# Side-chain requirements of an antibody Fv directed against Clostridium FliW

A surface that mixes carboxylates with aliphatic side chains poses a double problem: a binder must displace water from the nonpolar groups while compensating any charge it buries. The site examined here, on the flagellar assembly factor FliW from Clostridium, was such a surface.

Target sequence: MKVTFKKGLPGLDEYKDYEIQEIEGGEEFKLLQCNEKKELGLVIISPFQVEKEYEIKITDEIIKNLSITSPEDVLVYSTVTLNSDPKKITANLRAPILINVHTGLAEQLITENEKYKIKHPIFKG

Starting antibody Fv: VH: QVQLVQSGAEVKKPGASVKVSCKAFGYDFTKSNIHWVRQAPGQGLEWVGWILPYNGQINYAQKFQGRVTMTRDTSISTAYMELSRLRSDDTAVYYCARRDPTDPGLRIWGQGTMVTVSS VL: DIQMTQSPSSVSASVGDRVTIACRASESIRKFLNWYQQRPGKAPQLLIYAASNLASGVPSRFSGSGSGTDFTLTINSLQPEDFATYYCQQGLGFTRTFGGGTKLEIK

Backbone model:
């Protein structure tokens, strides 16, 4: 899937064009690959696979910026911090990436919900 | 052209599980949510949840948290709903439905799957 | 979850009548409200999306209005095929909630 961040990702503002790619051996993990810099790729996972009751508000600004017709069309991903110990692999539930599944327009949102952490363990130990 | 075809009726005992399938035809299965809605005999519609087939993203109604699992197999354009620890009040027709990408409502419905839970 | 309250639970009417059905949300759902018709023994069918837009193929005698918490479905010049149960559904955010339904019966 082709993905476009009009504002770029925080800290990576100059890179706007990405592609979601499959990762061999992992069905739940995907690669968000920058098309403009081949060394830049982010491992992502659906936060709903990590936290079944994950909550996110789709604001009017997000609806406008991503050209959303219905909130259910929003793909939600969290970035993954890898570790050689699987128990230390984390997902950033505080800053989800929102993607309109139909247009590929995307934005990273920082949620104000205090219960979500930047380093949420993916695998229960 | 566009249609959803569900698996056949099921009769289950209390405490069992049921898995209903919903096969999609005529559209890009990966980019349109599949909703599951049930209706007990003589009762109203009750939303169970949805799955977005692209990445398996799910949302369940609070009532079904811990008992329902929604999955999909994109290679055969099929969504599944599994309900565990069945009880008699789970007796219902279970529908799958999807929206048209331009219309936020559920435009296309499957034929329904009757699930009967009896001792 | 957002609660949806429909009224009345049933209504008796004659062919040619004008019928109005109300739906109220427990909090603002802006315009994210859908209406469905269900004939006996059939799956539900979408009538109206986003409060006021007719779904494809729906007769113009159906109309919807409202925003925020209060919504109405109106059927002008009721036809024999309109005797069915009607449901509203909120579509704000990721969860969905149906109203309890309104059964429209022939008088």

All structures and effects on binding were computed predictions, not laboratory measurements. Numbering ran sequentially along each chain, with binder residues marked heavy or light. Each variant was built on, and compared with, the best design so far, termed the incumbent.

(1) In the heavy N55->T + light R30->K variant, predicted recognition of FliW was far poorer. Heavy N55 in CDR-H2 had rested against target L75 and Y77, and light R30 in CDR-L1 had formed a salt bridge with target D60. The variant could not be placed reliably, so neither the branched threonine nor the lysine, which kept the charge, could be singled out.

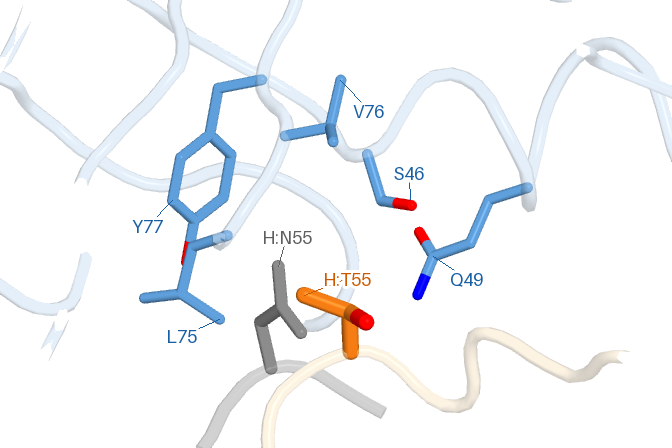
Heavy N55->T near target L75, V76 and Y77, with the old side chain gray, the new one orange and target residues blue. The close-ups each come from a single predicted structure, whose polar contacts are dashed; the discussion ignores those that don't recur across predictions.

(2) Heavy N33->R brought a large loss in predicted complex formation. The CDR-H1 asparagine had touched target E72 and hydrogen-bonded to its backbone, whereas arginine yielded no dependable binding geometry. Although its charge complemented the glutamate, the long side chain probably lacked room.

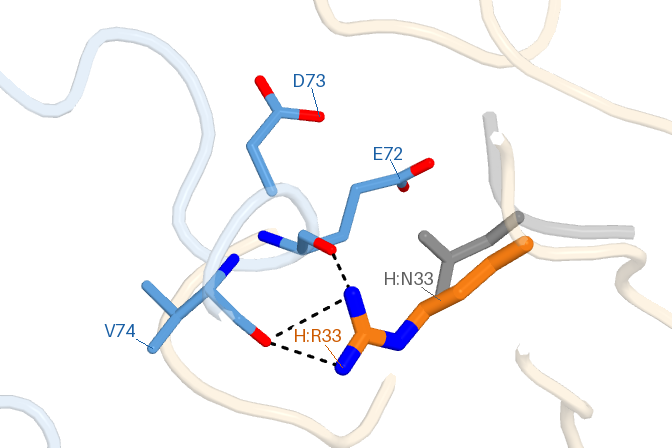
Heavy N33->R beside target E72, D73 and V74.

(3) With heavy N55->D in place, the binder was predicted to fall far short of the incumbent. Its orientation on the target became uncertain. Aspartate nearly reproduced the shape of asparagine, which suggested that gaining a charge or losing the amide's hydrogen-bond donor was costly beside target L75 and Y77.

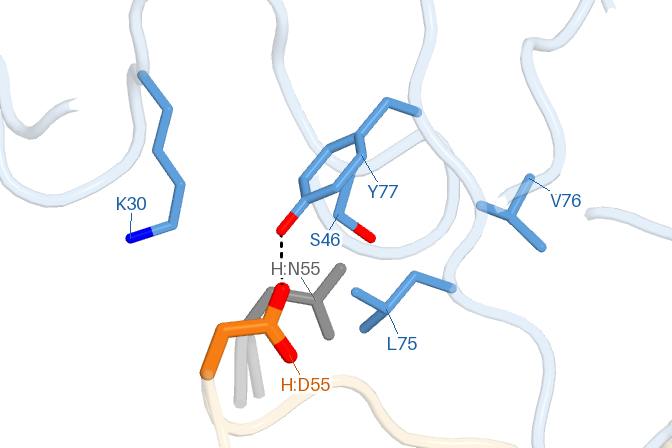
Heavy N55->D with target K30, L75 and Y77.

(4) The heavy N55->D + heavy I58->Y form was expected to grip FliW much less tightly. Heavy I58 in CDR-H2 had only grazed target F48 and K52, and no trustworthy arrangement emerged for its replacement. The aspartate had been damaging alone, and the tyrosine did not rescue it.

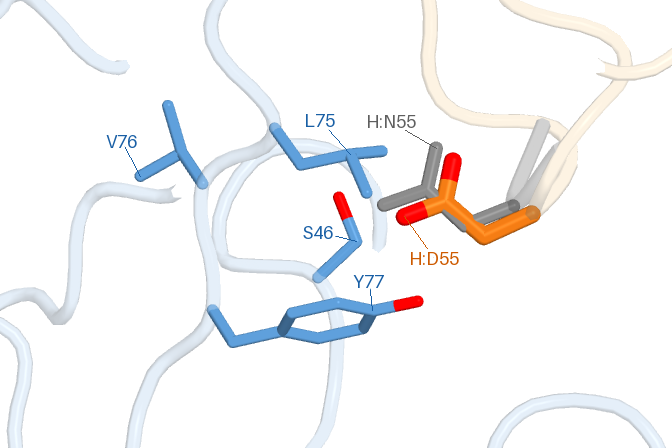
Heavy N55->D near target L75, V76 and Y77, with the variant laid onto the incumbent's pose.

(5) In the heavy Y54->L variant, modelled recognition was far poorer. The CDR-H2 tyrosine had lain against target M1 and L75, but no contacts could be assigned to leucine with confidence. Hydrophobicity alone apparently did not replace the phenol, even among nonpolar neighbours.

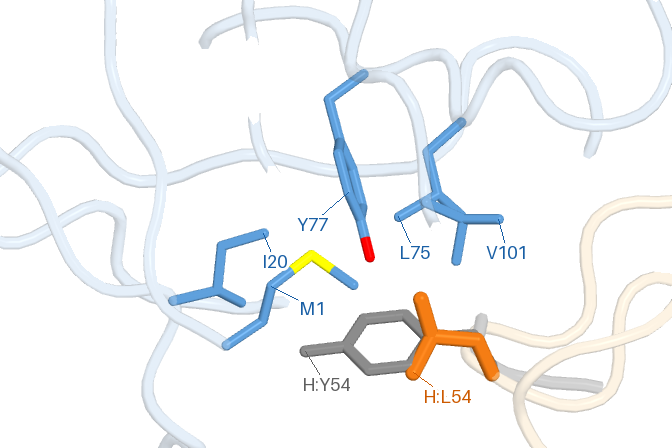
Heavy Y54->L among target M1, L75 and V101, superimposed on the incumbent's pose.

(6) For heavy P101->H, the computed consequence was a large loss of binding. The CDR-H3 proline had contacted target H102, and the histidine variant found no well-defined position. The mutation may have loosened a loop restrained by the proline ring, or crowded the target histidine.

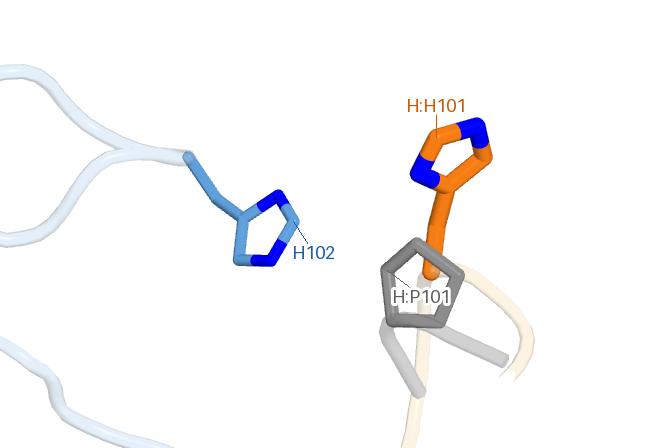
Heavy P101->H next to target H102.

(7) With heavy I58->Y + heavy T102->R, the binder greatly underperformed the incumbent in the prediction. Both original residues had been peripheral, heavy I58 brushing target F48 and K52, and heavy T102 in CDR-H3 brushing target T69. Added bulk may have interfered, but the new complex was too uncertain to interpret, and such faint contacts did not explain the loss.

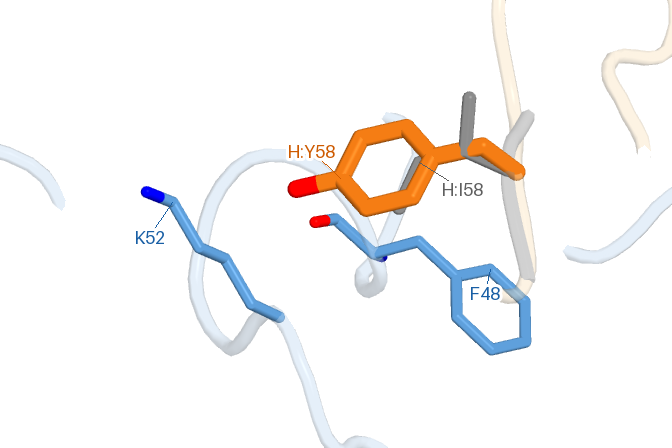
Heavy I58->Y near target F48 and K52, overlaid on the incumbent's pose.

(8) The heavy Y54->F + heavy I58->T form was predicted to hold the target far more weakly. The first mutation removed the hydroxyl from the ring beside target M1 and L75, and the second introduced a smaller, polar residue near target F48 and K52. No credible binding mode resulted, and this pair alone could not apportion the effect.

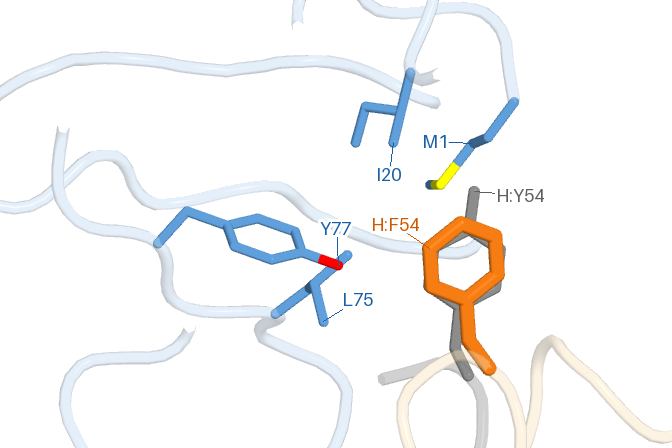
Heavy Y54->F from the double mutant, with target M1, I20, L75 and Y77.

(9) In the variant carrying only heavy Y54->F, predicted recognition was again far poorer. Removing the hydroxyl was thus enough to leave the complex ill defined. The tyrosine's contacts with target M1 and L75 had included no hydrogen bond, so they did not explain this sensitivity.

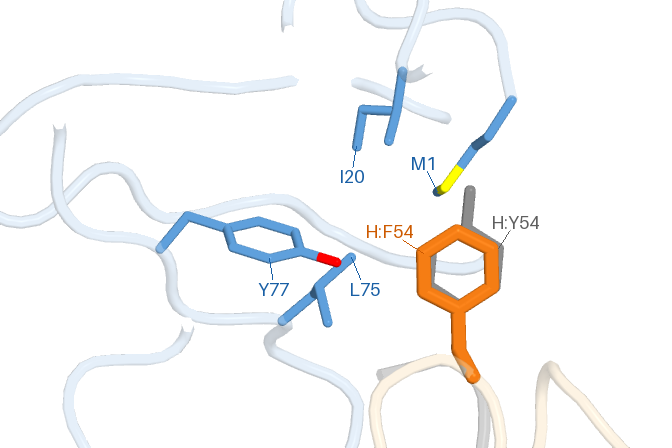
Heavy Y54->F alone, with target M1, I20, L75 and Y77.

(10) Heavy Y54->V caused a large loss in modelled complex formation. Valine offered less reach toward target M1 and L75, and its placement remained unresolved. Together with leucine and phenylalanine, it implied a need for the whole tyrosine side chain. The starting design remained the incumbent.

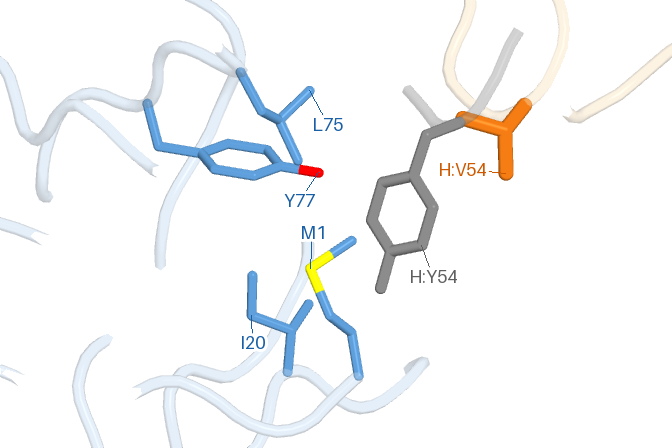
Heavy Y54->V near target M1, I20, L75 and Y77.

(11) With heavy N33->A in place, the binder was predicted to outperform the incumbent, and replaced it. Alanine surrendered the hydrogen bond to the target E72 backbone but stayed in contact with that residue. Elsewhere, the heavy K31 backbone gained a hydrogen bond to target H102, heavy N55 hydrogen-bonded to target Y77, and heavy Y54 reached target V101. A small side chain plausibly let the loops settle closer, consistent with the arginine result.

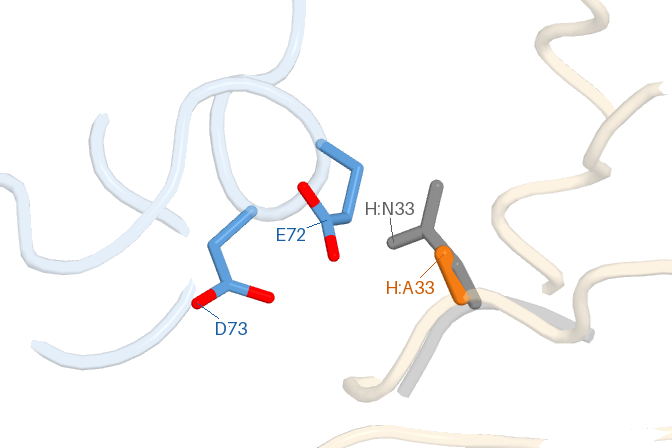
Heavy N33->A beside target E72 and D73.

(12) The heavy W50->H + heavy P104->T form was expected to grip FliW more tightly, and both mutations were carried forward. In CDR-H2, histidine only skimmed target E72, against which tryptophan had rested. In CDR-H3, threonine settled against target T69, where proline had made glancing contact with target T69, S70 and E72. Light F94 shifted from target P71 to V74, while light F32 engaged target P71. More polar side chains may have suited this polar stretch, although neither mutation was tested alone.

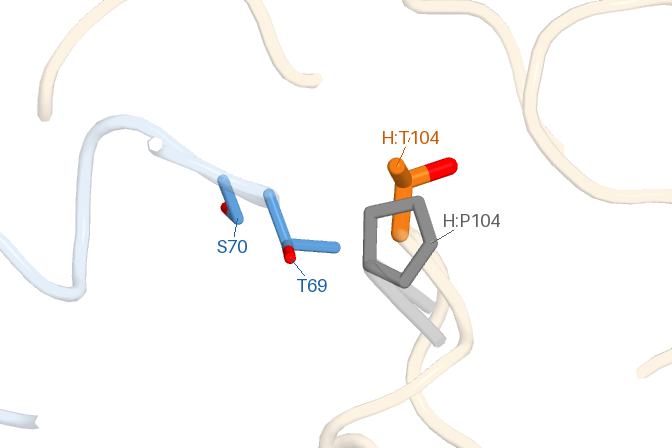
Heavy P104->T with target T69 and S70.

(13) In the light R96->G variant, computed recognition was far poorer. The CDR-L3 arginine had formed a salt bridge with target E72 and a hydrogen bond to target S70, whereas glycine made no persistent contact. Heavy H35 also lost its hydrogen bond to target E72, and heavy Y54 left target V101. New contacts with target D73 and S70 did not compensate, probably because the glutamate was left short of polar partners.

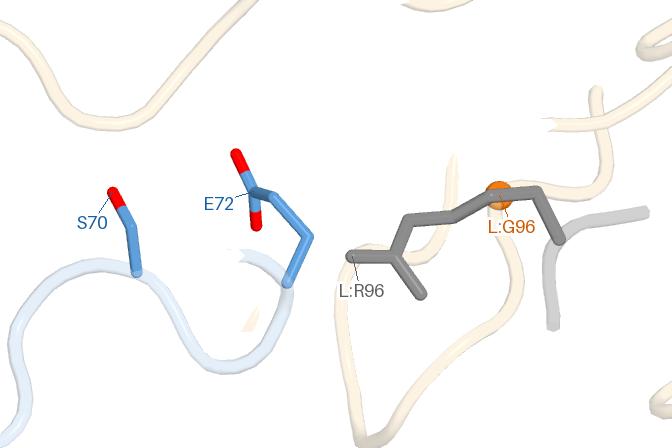
Light R96->G near target S70 and E72.

(14) Heavy S32->Y produced a gain in predicted complex formation and was retained. The CDR-H1 serine had made no lasting contact, but tyrosine reached target H102, presumably supplying a useful aromatic surface. Heavy R99 and heavy T104 gained packing against target T69 and S70, respectively. Packing lapsed between heavy N55 and target Y77, light R30 and target D60, and light F32 and target I63.

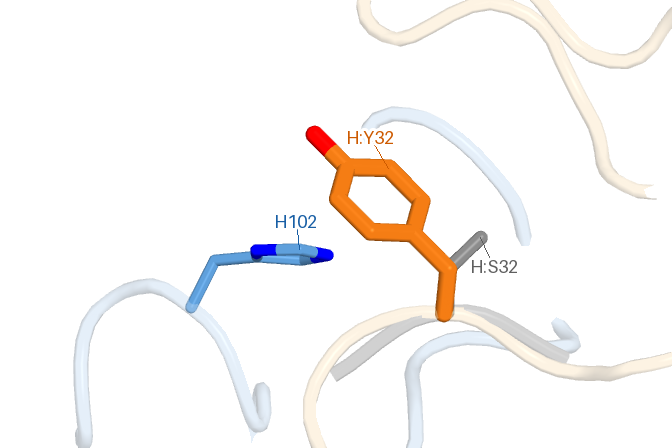
Heavy S32->Y next to target H102.

(15) With heavy T104->E in place, the binder roughly matched the incumbent in predicted binding, and the mutation was not kept. Both side chains lay against target S70, and heavy N55 regained its packing against target Y77. This position appeared to tolerate extra length and a negative charge.

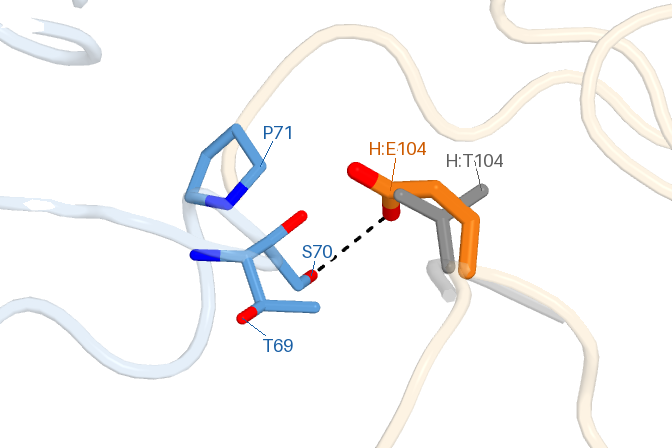
Heavy T104->E with target T69, S70 and P71.

The best design was variant 14, which carried heavy S32->Y + heavy N33->A + heavy W50->H + heavy P104->T. Its interface was modelled with confidence, and its predicted binding was far better than that of the start.

Final sequence: VH: QVQLVQSGAEVKKPGASVKVSCKAFGYDFTKYAIHWVRQAPGQGLEWVGHILPYNGQINYAQKFQGRVTMTRDTSISTAYMELSRLRSDDTAVYYCARRDPTDTGLRIWGQGTMVTVSS VL: DIQMTQSPSSVSASVGDRVTIACRASESIRKFLNWYQQRPGKAPQLLIYAASNLASGVPSRFSGSGSGTDFTLTINSLQPEDFATYYCQQGLGFTRTFGGGTKLEIK

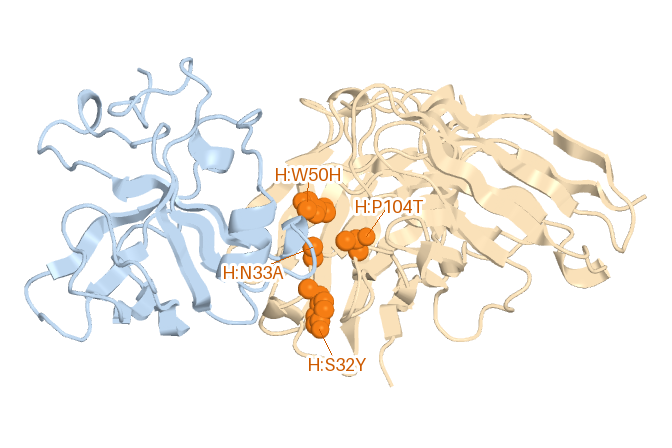
The whole final complex, with FliW pale blue, the binder pale orange and side chains differing from the start as orange spheres.

Overall, the predictions favored surrounding target E72 with cations and hydrogen-bond donors: light R96, heavy H35 and heavy R99, the last also pairing with target D73. Beside them, a small residue was preferred at heavy 33, while heavy H50 and T104 were favored as a pair. Target L75 and its neighbours were met by leucine at heavy 52, tyrosine at heavy 54 and a neutral amide at heavy 55, with heavy Q57 hydrogen-bonding to the backbone of target V74 and V76. Heavy K31 and an aromatic ring at heavy 32 engaged target V101 and H102, light F94 covered target I56, I58, P71 and V74, and light R30 paired with target D60. The predictions argued against arginine at heavy 33, purely nonpolar replacements for heavy Y54, a carboxylate at heavy 55, histidine in place of heavy P101, and removal of the light R96 side chain.